# Reading a Binder Interface Change by Change: A Crystallin-like Target

The target is the Streptomyces killer toxin-like beta/gamma crystallin domain-containing protein from Actinomycetes; the sequence shown may be one domain of it.

Target sequence: MAVLTALAGTLTTVLTASPAAAAGCYEGAVSFPTQNLTVGSIRYLPSASSYYTTSSRCSDIQIDLTNNGDVYWDVRLCWWGGTCKPYQLVRANAGYVILATQVLDGTKFTIQIYNSFDWDYPVGGKVAA

Starting binder, the first reference: MDLENISREALIEEFKEPEMQVAVSSFFGNQSELESFLKTLESKEELIKFYKDMKEYLEMYKEQQA

This is the structural model for those sequences.
């Protein structure tokens, strides 16, 4: 291990302790892009045909909404069989909001965001689970 | 249990069983929240779907305890 190999070894040590591997709940959160959501429509997270899976990094399922204004979105957690909790109001730009607590690791779920406004509006954010 | 023949009311009572309470505790903070949610499931078909989801979740819990 030459000097560059030692630096690579040092960098490998840093790389093996990568943010993802050492990350806490929020450092490993999954982003969803800011996209316009049409009036009366539902955005399906992560998509219409996929799901999130809870990890050992988080005990809870949480969502942090990012928006160009301080608005409340209708958000609900949905189980793998298709049943969903009632919508709850989630304030954008206010940090993470809990959707479920002490959820078993490896649990599949989706999130729905409903535009109940009178106009199209963008929404994005992060899911920590 | 015979989900085809169970009444809606009897199926709602199944959620009060201790093991079902373990399953739902991840998603509802108290009995009142659970009861309010069960009322939103207007059809027996919807209620059965939720019951099956919670039974599957409970099986995951049991596997993790092994």
């Amino acid at each position: 291990m030459a000097v560059l190999t030692a630096l690579a070894g040092t960098l490998t040590t840093v790389l093996t302790a990568s943010p993802a591997a050492a990350a806490g709940c929020y450092e490993g959160a999954v982003s969803f892009p800011t996209q316009n959501l049409t009036v009366g429509s539902i955005r399906y997270l992560p998509s219409a045909s996929s799901y999130y899976t809870t990890s050992s990094r988080c005990s809870d399922i949480q969502i942090d909404l990012t928006n160009n204004g301080d608005v409340y979105w209708d958000v609900r957690l949905c189980w793998w069989g298709g049943t969903c909790k009632p919508y709850q109001l989630v304030r954008a730009n206010a940090g993470y909001v809990i959707l479920a607590t002490q959820v078993l690791d490896g649990t599949k779920f989706t999130i729905q965001i409903y535009n109940s406004f009178d106009w199209d509006y963008p929404v994005g954010g992060k899911v920590a689970a | 249990m015979d989900l085809e023949n169970i009444s809606r009311e009897a199926l709602i009572e199944e959620f009060k069983e201790p093991e079902m309470q373990v399953a739902v505790s991840s998603f509802f903070g108290n009995q009142s929240e659970l009861e309010s949610f069960l009322k939103t499931l207007e059809s027996k078909e919807e209620l059965i779907k939720f019951y099956k989801d919670m039974k599957e979740y409970l099986e995951m819990y049991k596997e993790q305890q092994a």

The structures here are computed models, and each effect on binding is likewise a calculated estimate, not a laboratory measurement.

## Helix 4 across W79, W80 and L104

The first step made the change Y61L. Y61 sat on the binder's helix 4, where its aromatic ring packed against target L104. Leucine is also hydrophobic, but it is smaller and has neither the ring nor the hydroxyl group. Annotation for the binder: Y61L was predicted to make it bind the target worse. The reference stayed as it was. The model of the variant gave no reliable view of the new contacts, but a likely reason is that leucine offered L104 less surface than tyrosine had.

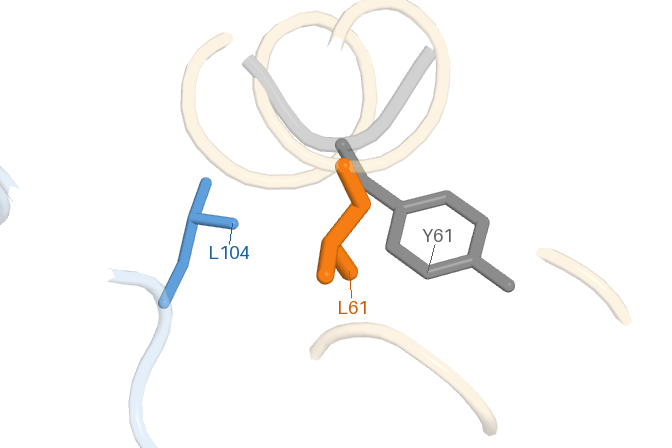
Y61L on the binder beside target L104, with the old side chain gray, the new one orange and the target residue blue. Dashes in these pictures mark polar contacts in a single prediction; only those that persist from model to model count as bonds in the text.

The next step joined two changes on the same helix, D53F + Y57M. D53 lay against target W79 and W80, and its side chain hydrogen-bonded to the backbone of target G81. Y57 packed on target W80, L104 and T107, and its side chain hydrogen-bonded to the backbone of L104. What happened to predicted binding with D53F + Y57M was that it went down, by a large margin, so the reference was kept. The new contacts could not be read with confidence. Neither phenylalanine nor methionine has a side chain suited to replacing those two hydrogen bonds, which may have contributed, but the pair alone cannot show which change mattered more.

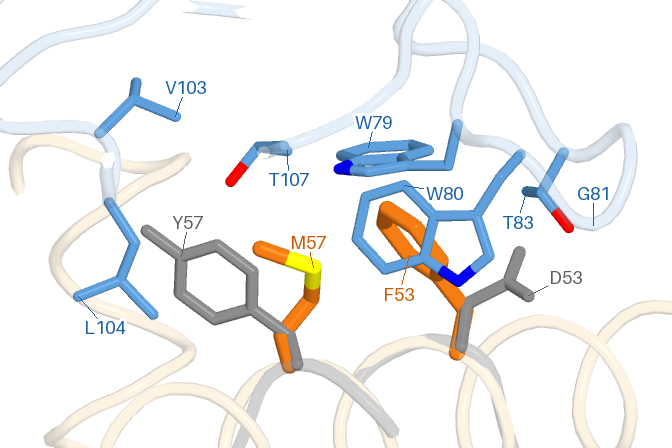
D53F + Y57M laid onto the reference's pose, with target W79, W80, G81, T83, V103, L104 and T107.

## Helix 1, away from the target

The change L11I came next. L11 sat on helix 1 and made no steady contact with the target. Leucine and isoleucine have the same atoms and differ only in where the side chain branches. The binder bearing L11I was predicted to stick to the target better than the reference, and it became the new reference. I11 did not touch the target steadily either, so the contacts do not explain the gain. An effect on the binder's own packing is possible, but nothing here demonstrates it.

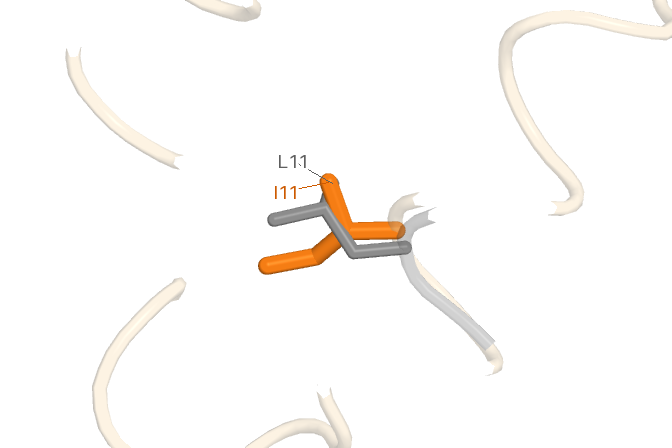
L11I, with the old binder laid onto the new pose and no target residue close enough to be drawn.

## Helices 4 and 2 around W79

The following step combined M54E + E56S on helix 4. M54 packed on target W79, while E56 hydrogen-bonded to target W80. The first change put a negative charge where there had been a hydrophobic side chain; the second replaced a long acidic side chain with a short polar one. When M54E + E56S was introduced into the reference, predicted binding was greatly weakened, and the reference did not change. The model did not settle the new contacts. A charged group is a poor substitute for methionine against a tryptophan, and serine is much shorter than glutamate, but the two effects were not separated.

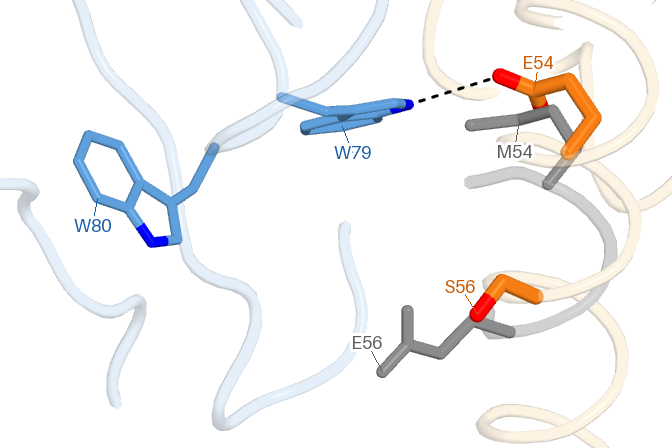
M54E + E56S on the binder, with target W79 and W80.

W79 was also the partner in F28D. F28, on helix 2, packed its aromatic ring against that target residue, and the change replaced the ring with a small, negatively charged side chain. Annotation for the binder: F28D was predicted to make it bind the target far worse. The reference was retained. No trustworthy set of new contacts emerged, but the likely reason is simple: aspartate cannot supply the broad hydrophobic surface that phenylalanine had offered W79.

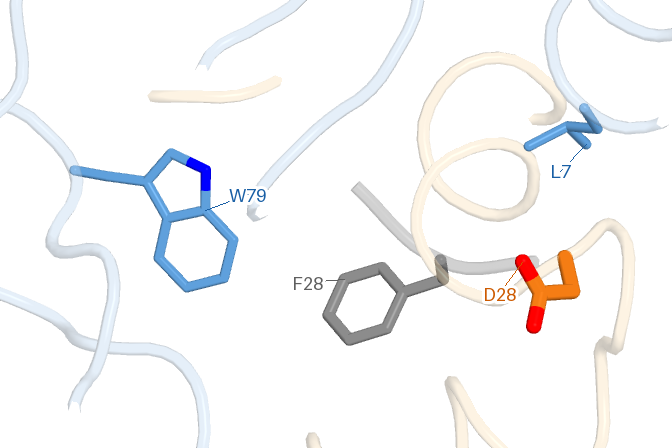
F28D laid onto the reference's pose, with target L7 and W79.

Another pair, M54Y + M60L, returned to helix 4. In the reference, M54 packed on target W79 and M60 on target L104. Both replacements kept some hydrophobic character, but tyrosine is bulkier than methionine, and leucine is shorter and branched. What happened to predicted binding with M54Y + M60L was that it fell sharply, and the reference stood. The contacts of the variant remained uncertain. A poorer fit in shape is a reasonable inference, though the loss cannot be assigned to either change.

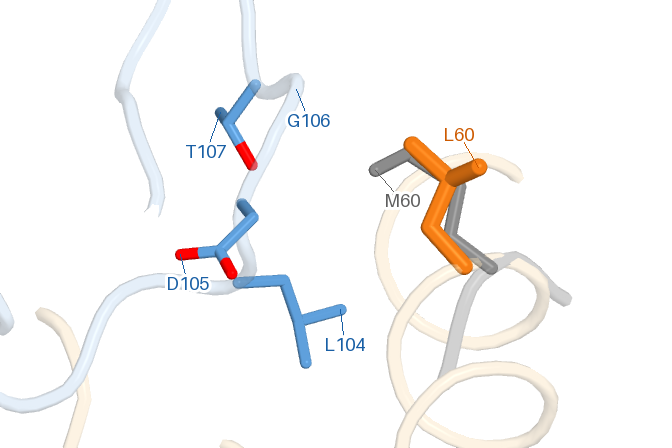
The M60L part of M54Y + M60L laid onto the reference's pose, with target L104, D105, G106 and T107.

## The loop before helix 4

The change L41F fell in the loop between helices 3 and 4. L41 came only marginally within reach of target T83. Phenylalanine is larger and aromatic. The binder bearing L41F was predicted to stick to the target far better than the reference, and it became the new reference. F41 now packed against T83. The larger side chain probably turned a marginal approach into a real hydrophobic contact, reaching the methyl group of the threonine.

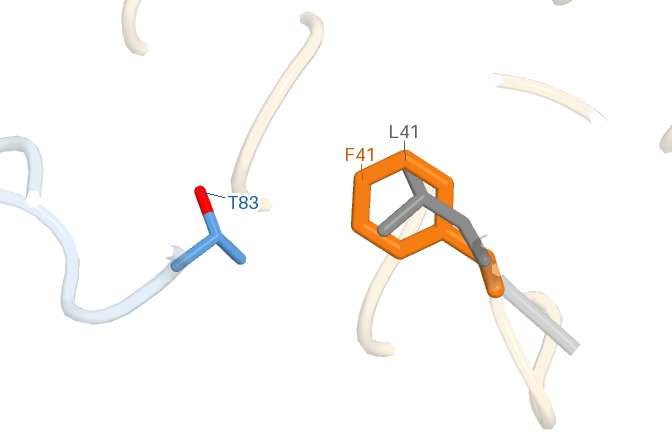
L41F on the binder, with target T83.

## F27 on helix 2

F27 packed on target L77, W79 and A100, and its backbone hydrogen-bonded to target K85. The change F27I kept the side chain hydrophobic but removed the ring. When F27I was introduced into the reference, predicted binding was greatly weakened, and the reference was unchanged. The new contacts were not resolved dependably. Isoleucine is smaller and not aromatic, so it probably could not cover the same three target residues.

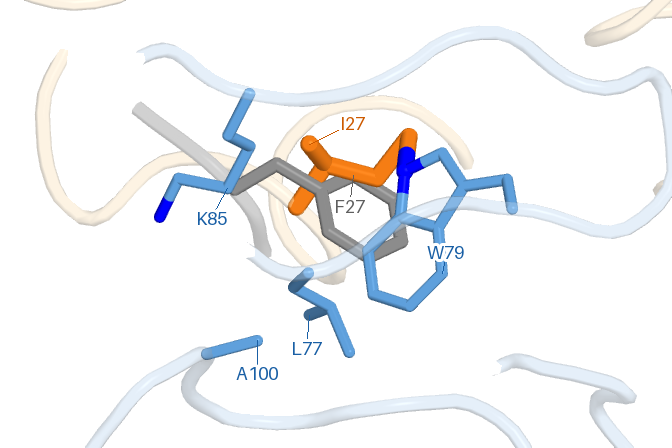
F27I on the binder, with target L77, W79, K85 and A100.

## E56, W80 and their surroundings

E56V was now examined by itself. E56 hydrogen-bonded to target W80, and valine cannot form that bond through its side chain. Annotation for the binder: E56V was predicted to make it bind the target worse. The reference stayed in place. V56 packed on W80 instead, K49 and D53 gained contacts with target T83 and G81, and F41 lost its packing on T83. The likely reason is that hydrophobic contact did not make up for the lost polar one.

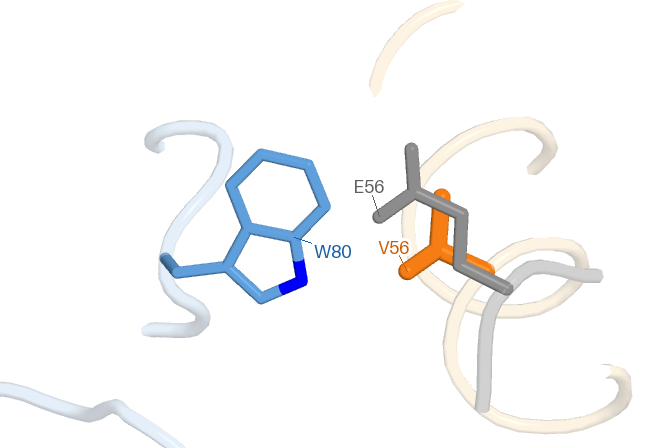
E56V on the binder, with target W80.

The same change was then paired with another, as N30D + E56V. N30 lay in a loop without steady target contact, and aspartate added a negative charge there. What happened to predicted binding with N30D + E56V was that it dropped a long way, so the reference was kept. V56 again packed on W80, and F41 again lost T83. D30 still had no steady target contact. The loss was larger than with E56V alone, which hints that N30D did not help, but the contacts do not show why.

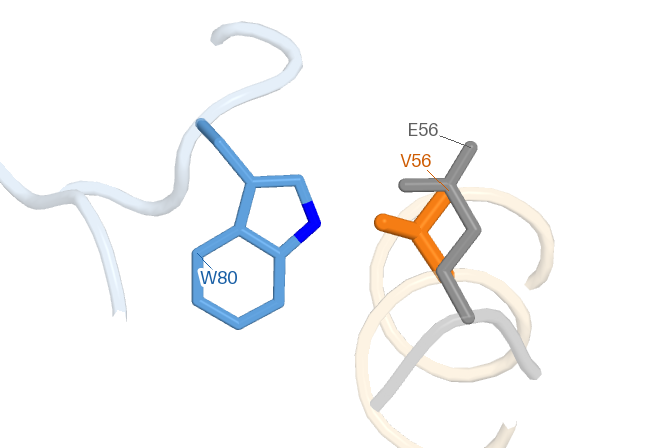
The E56V part of N30D + E56V, with target W80.

L58V altered a helix 4 residue that made no steady contact with the target. Valine is one carbon shorter than leucine. The binder bearing L58V was predicted to stick to the target far worse than the reference, which therefore remained. V58 did not touch the target either. F27 gained packing on target V103 and K49 a hydrogen bond to the backbone of G81, while F37 lost packing on K85. These shifts do not account for so large a loss.

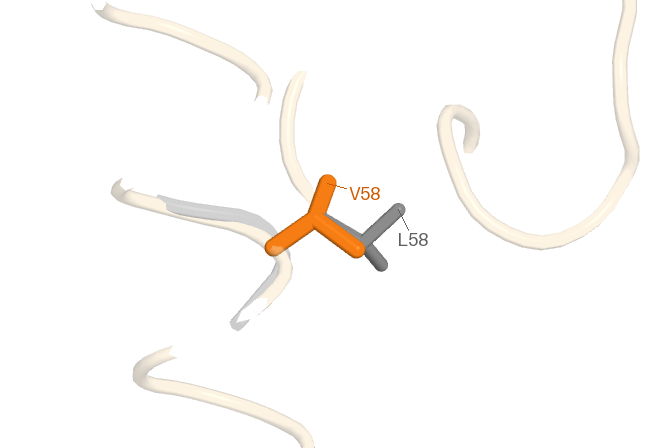
L58V on the binder, with no target residue close enough to be drawn.

The two helix 4 changes were next combined as E56V + L58V, removing the hydrogen bond to W80 and shortening residue 58 together. When E56V + L58V was introduced into the reference, predicted binding was weakened, and the reference held. V56 packed on W80, S25 and F27 gained contacts with target T101 and V103, and F41 lost T83. The drop was smaller than with L58V alone, so the two effects did not simply add up. The contacts leave that unexplained.

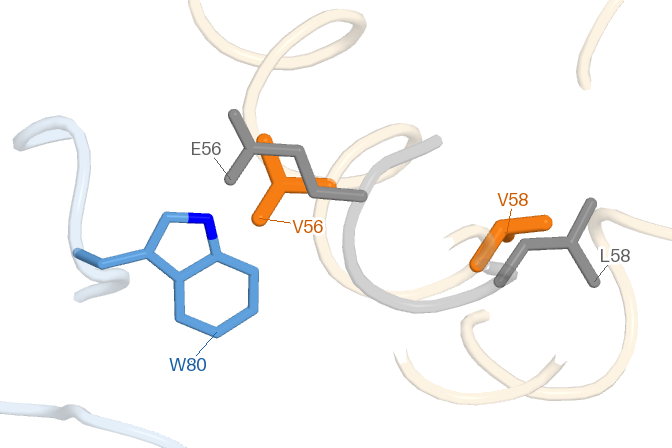
E56V + L58V on the binder, with target W80.

## S26 and Y57 along T101 to L104

S26H + Y57F changed one residue on helix 2 and one on helix 4. S26 paired backbone to backbone with target T101, and its side chain hydrogen-bonded to the backbone of T101 and Q102. Y57 packed on target W80, V103, L104 and T107, and also hydrogen-bonded to the backbone of L104. Annotation for the binder: S26H + Y57F was predicted to make it bind the target far worse. The reference did not move. The new contacts were unclear. Histidine is much bulkier than serine, and phenylalanine lacks tyrosine's hydroxyl; either could have hurt.

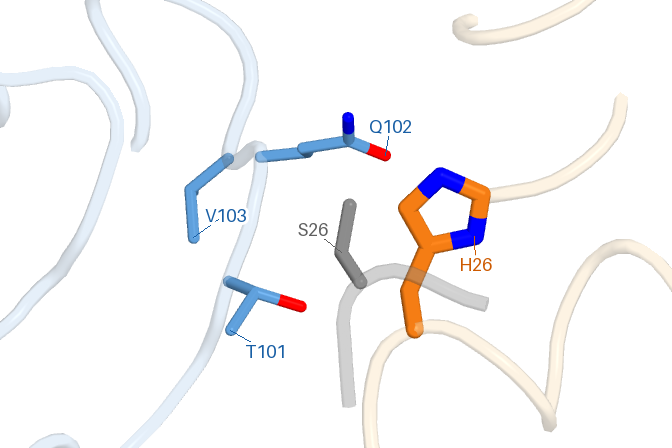
The S26H part of S26H + Y57F, with target T101, Q102 and V103.

## Positions 20 and 48

M20Y + I48Y placed tyrosines on helices 2 and 4, at two positions without steady target contact. What happened to predicted binding with M20Y + I48Y was that it went up, and the pair entered the reference. Neither tyrosine touched the target steadily. Elsewhere, the backbone of S25 gained a hydrogen bond to T101 and M60 gained packing on T107, while S26 lost its side-chain bond to the backbone of T101. The pair may have acted indirectly, but the credit cannot be divided.

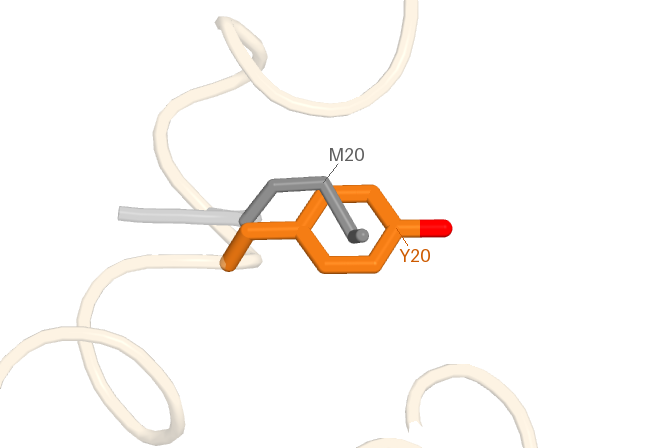
The M20Y part of M20Y + I48Y, with no target residue close enough to be drawn.

## The far end of helix 4

Q64R replaced a neutral side chain with a longer, positively charged one. Q64 packed on target L104 and hydrogen-bonded to the backbone of target D105. The binder bearing Q64R was predicted to stick to the target far worse than the reference, which was kept. R64 retained the hydrogen bond but lost the packing on L104. That loss is the likeliest reason, though S25 also lost its bond to T101.

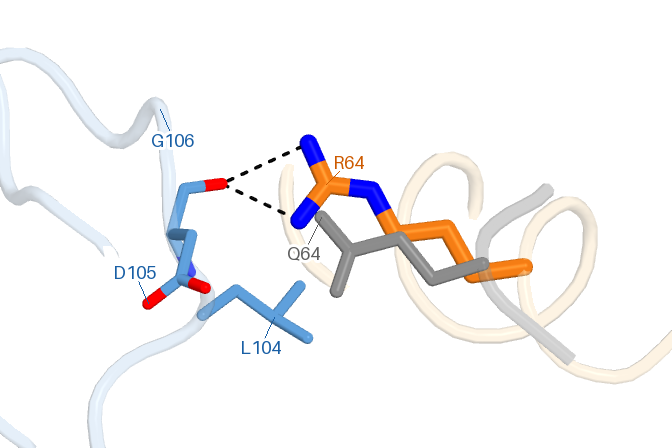
Q64R on the binder, with target L104, D105 and G106.

Y57M then tested position 57 alone. Y57 still packed on target W80, V103, L104 and T107 and hydrogen-bonded to the backbone of L104. When Y57M was introduced into the reference, predicted binding was greatly weakened, and the reference stayed. The new contacts could not be established. Methionine is hydrophobic but has neither ring nor hydroxyl, so it probably lost both packing and the hydrogen bond.

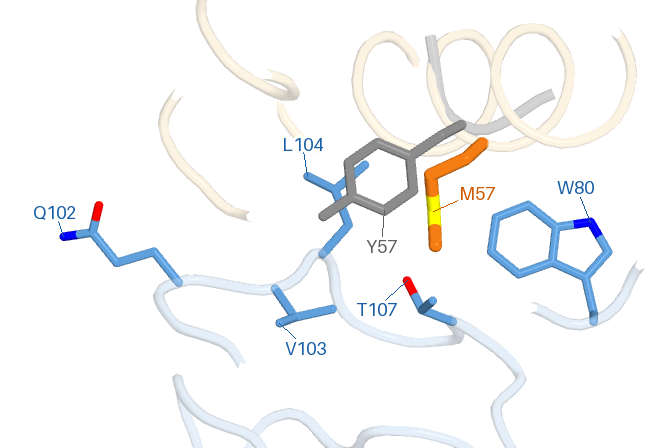
Y57M laid onto the reference's pose, with target W80, Q102, V103, L104 and T107.

## The best design

The best design carried L11I, L41F, M20Y and I48Y, and was predicted to bind far better than the starting binder.

Final binder sequence: MDLENISREAIIEEFKEPEYQVAVSSFFGNQSELESFLKTFESKEELYKFYKDMKEYLEMYKEQQA

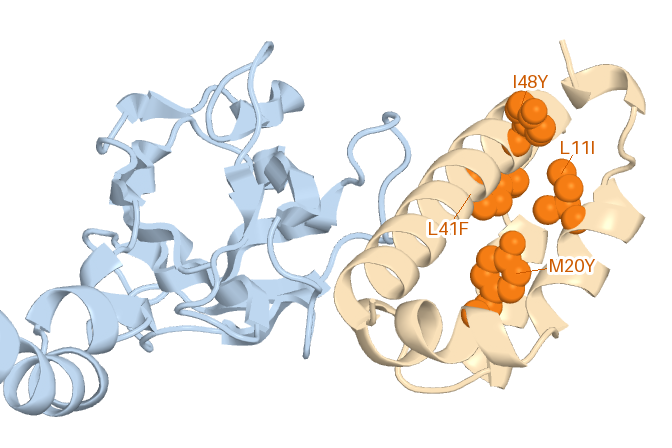
The whole final complex, with the target pale blue, the binder pale orange and the side chains that differ from the start as orange spheres.

## What this target wants from a binder

The predictions favor broad aromatic side chains against the target's hydrophobic patches: F27 across L77, W79 and A100, F28 on W79, and F41 on T83. Tyrosine is favored at 57, where methionine alone did badly, and at 61, where leucine did. Whether Y57 needs its hydroxyl is unsettled, because phenylalanine was tried only alongside S26H.

Polar groups matter where they meet W80 and the backbone near L104. Glutamate is favored at 56 over valine, and glutamine at 64 over arginine. The small serine at 26, the aspartate at 53 and the methionines at 54 and 60 are best kept for now, although their replacements were tried only in pairs.

Residues that do not touch the target also deserve care: L11I helped, M20Y + I48Y helped as a pair, and L58V hurt. What the predictions advise against is charge in place of an aromatic ring on W79, smaller side chains where broad packing is needed, and the assumption that a hydrophobic contact can replace a hydrogen bond.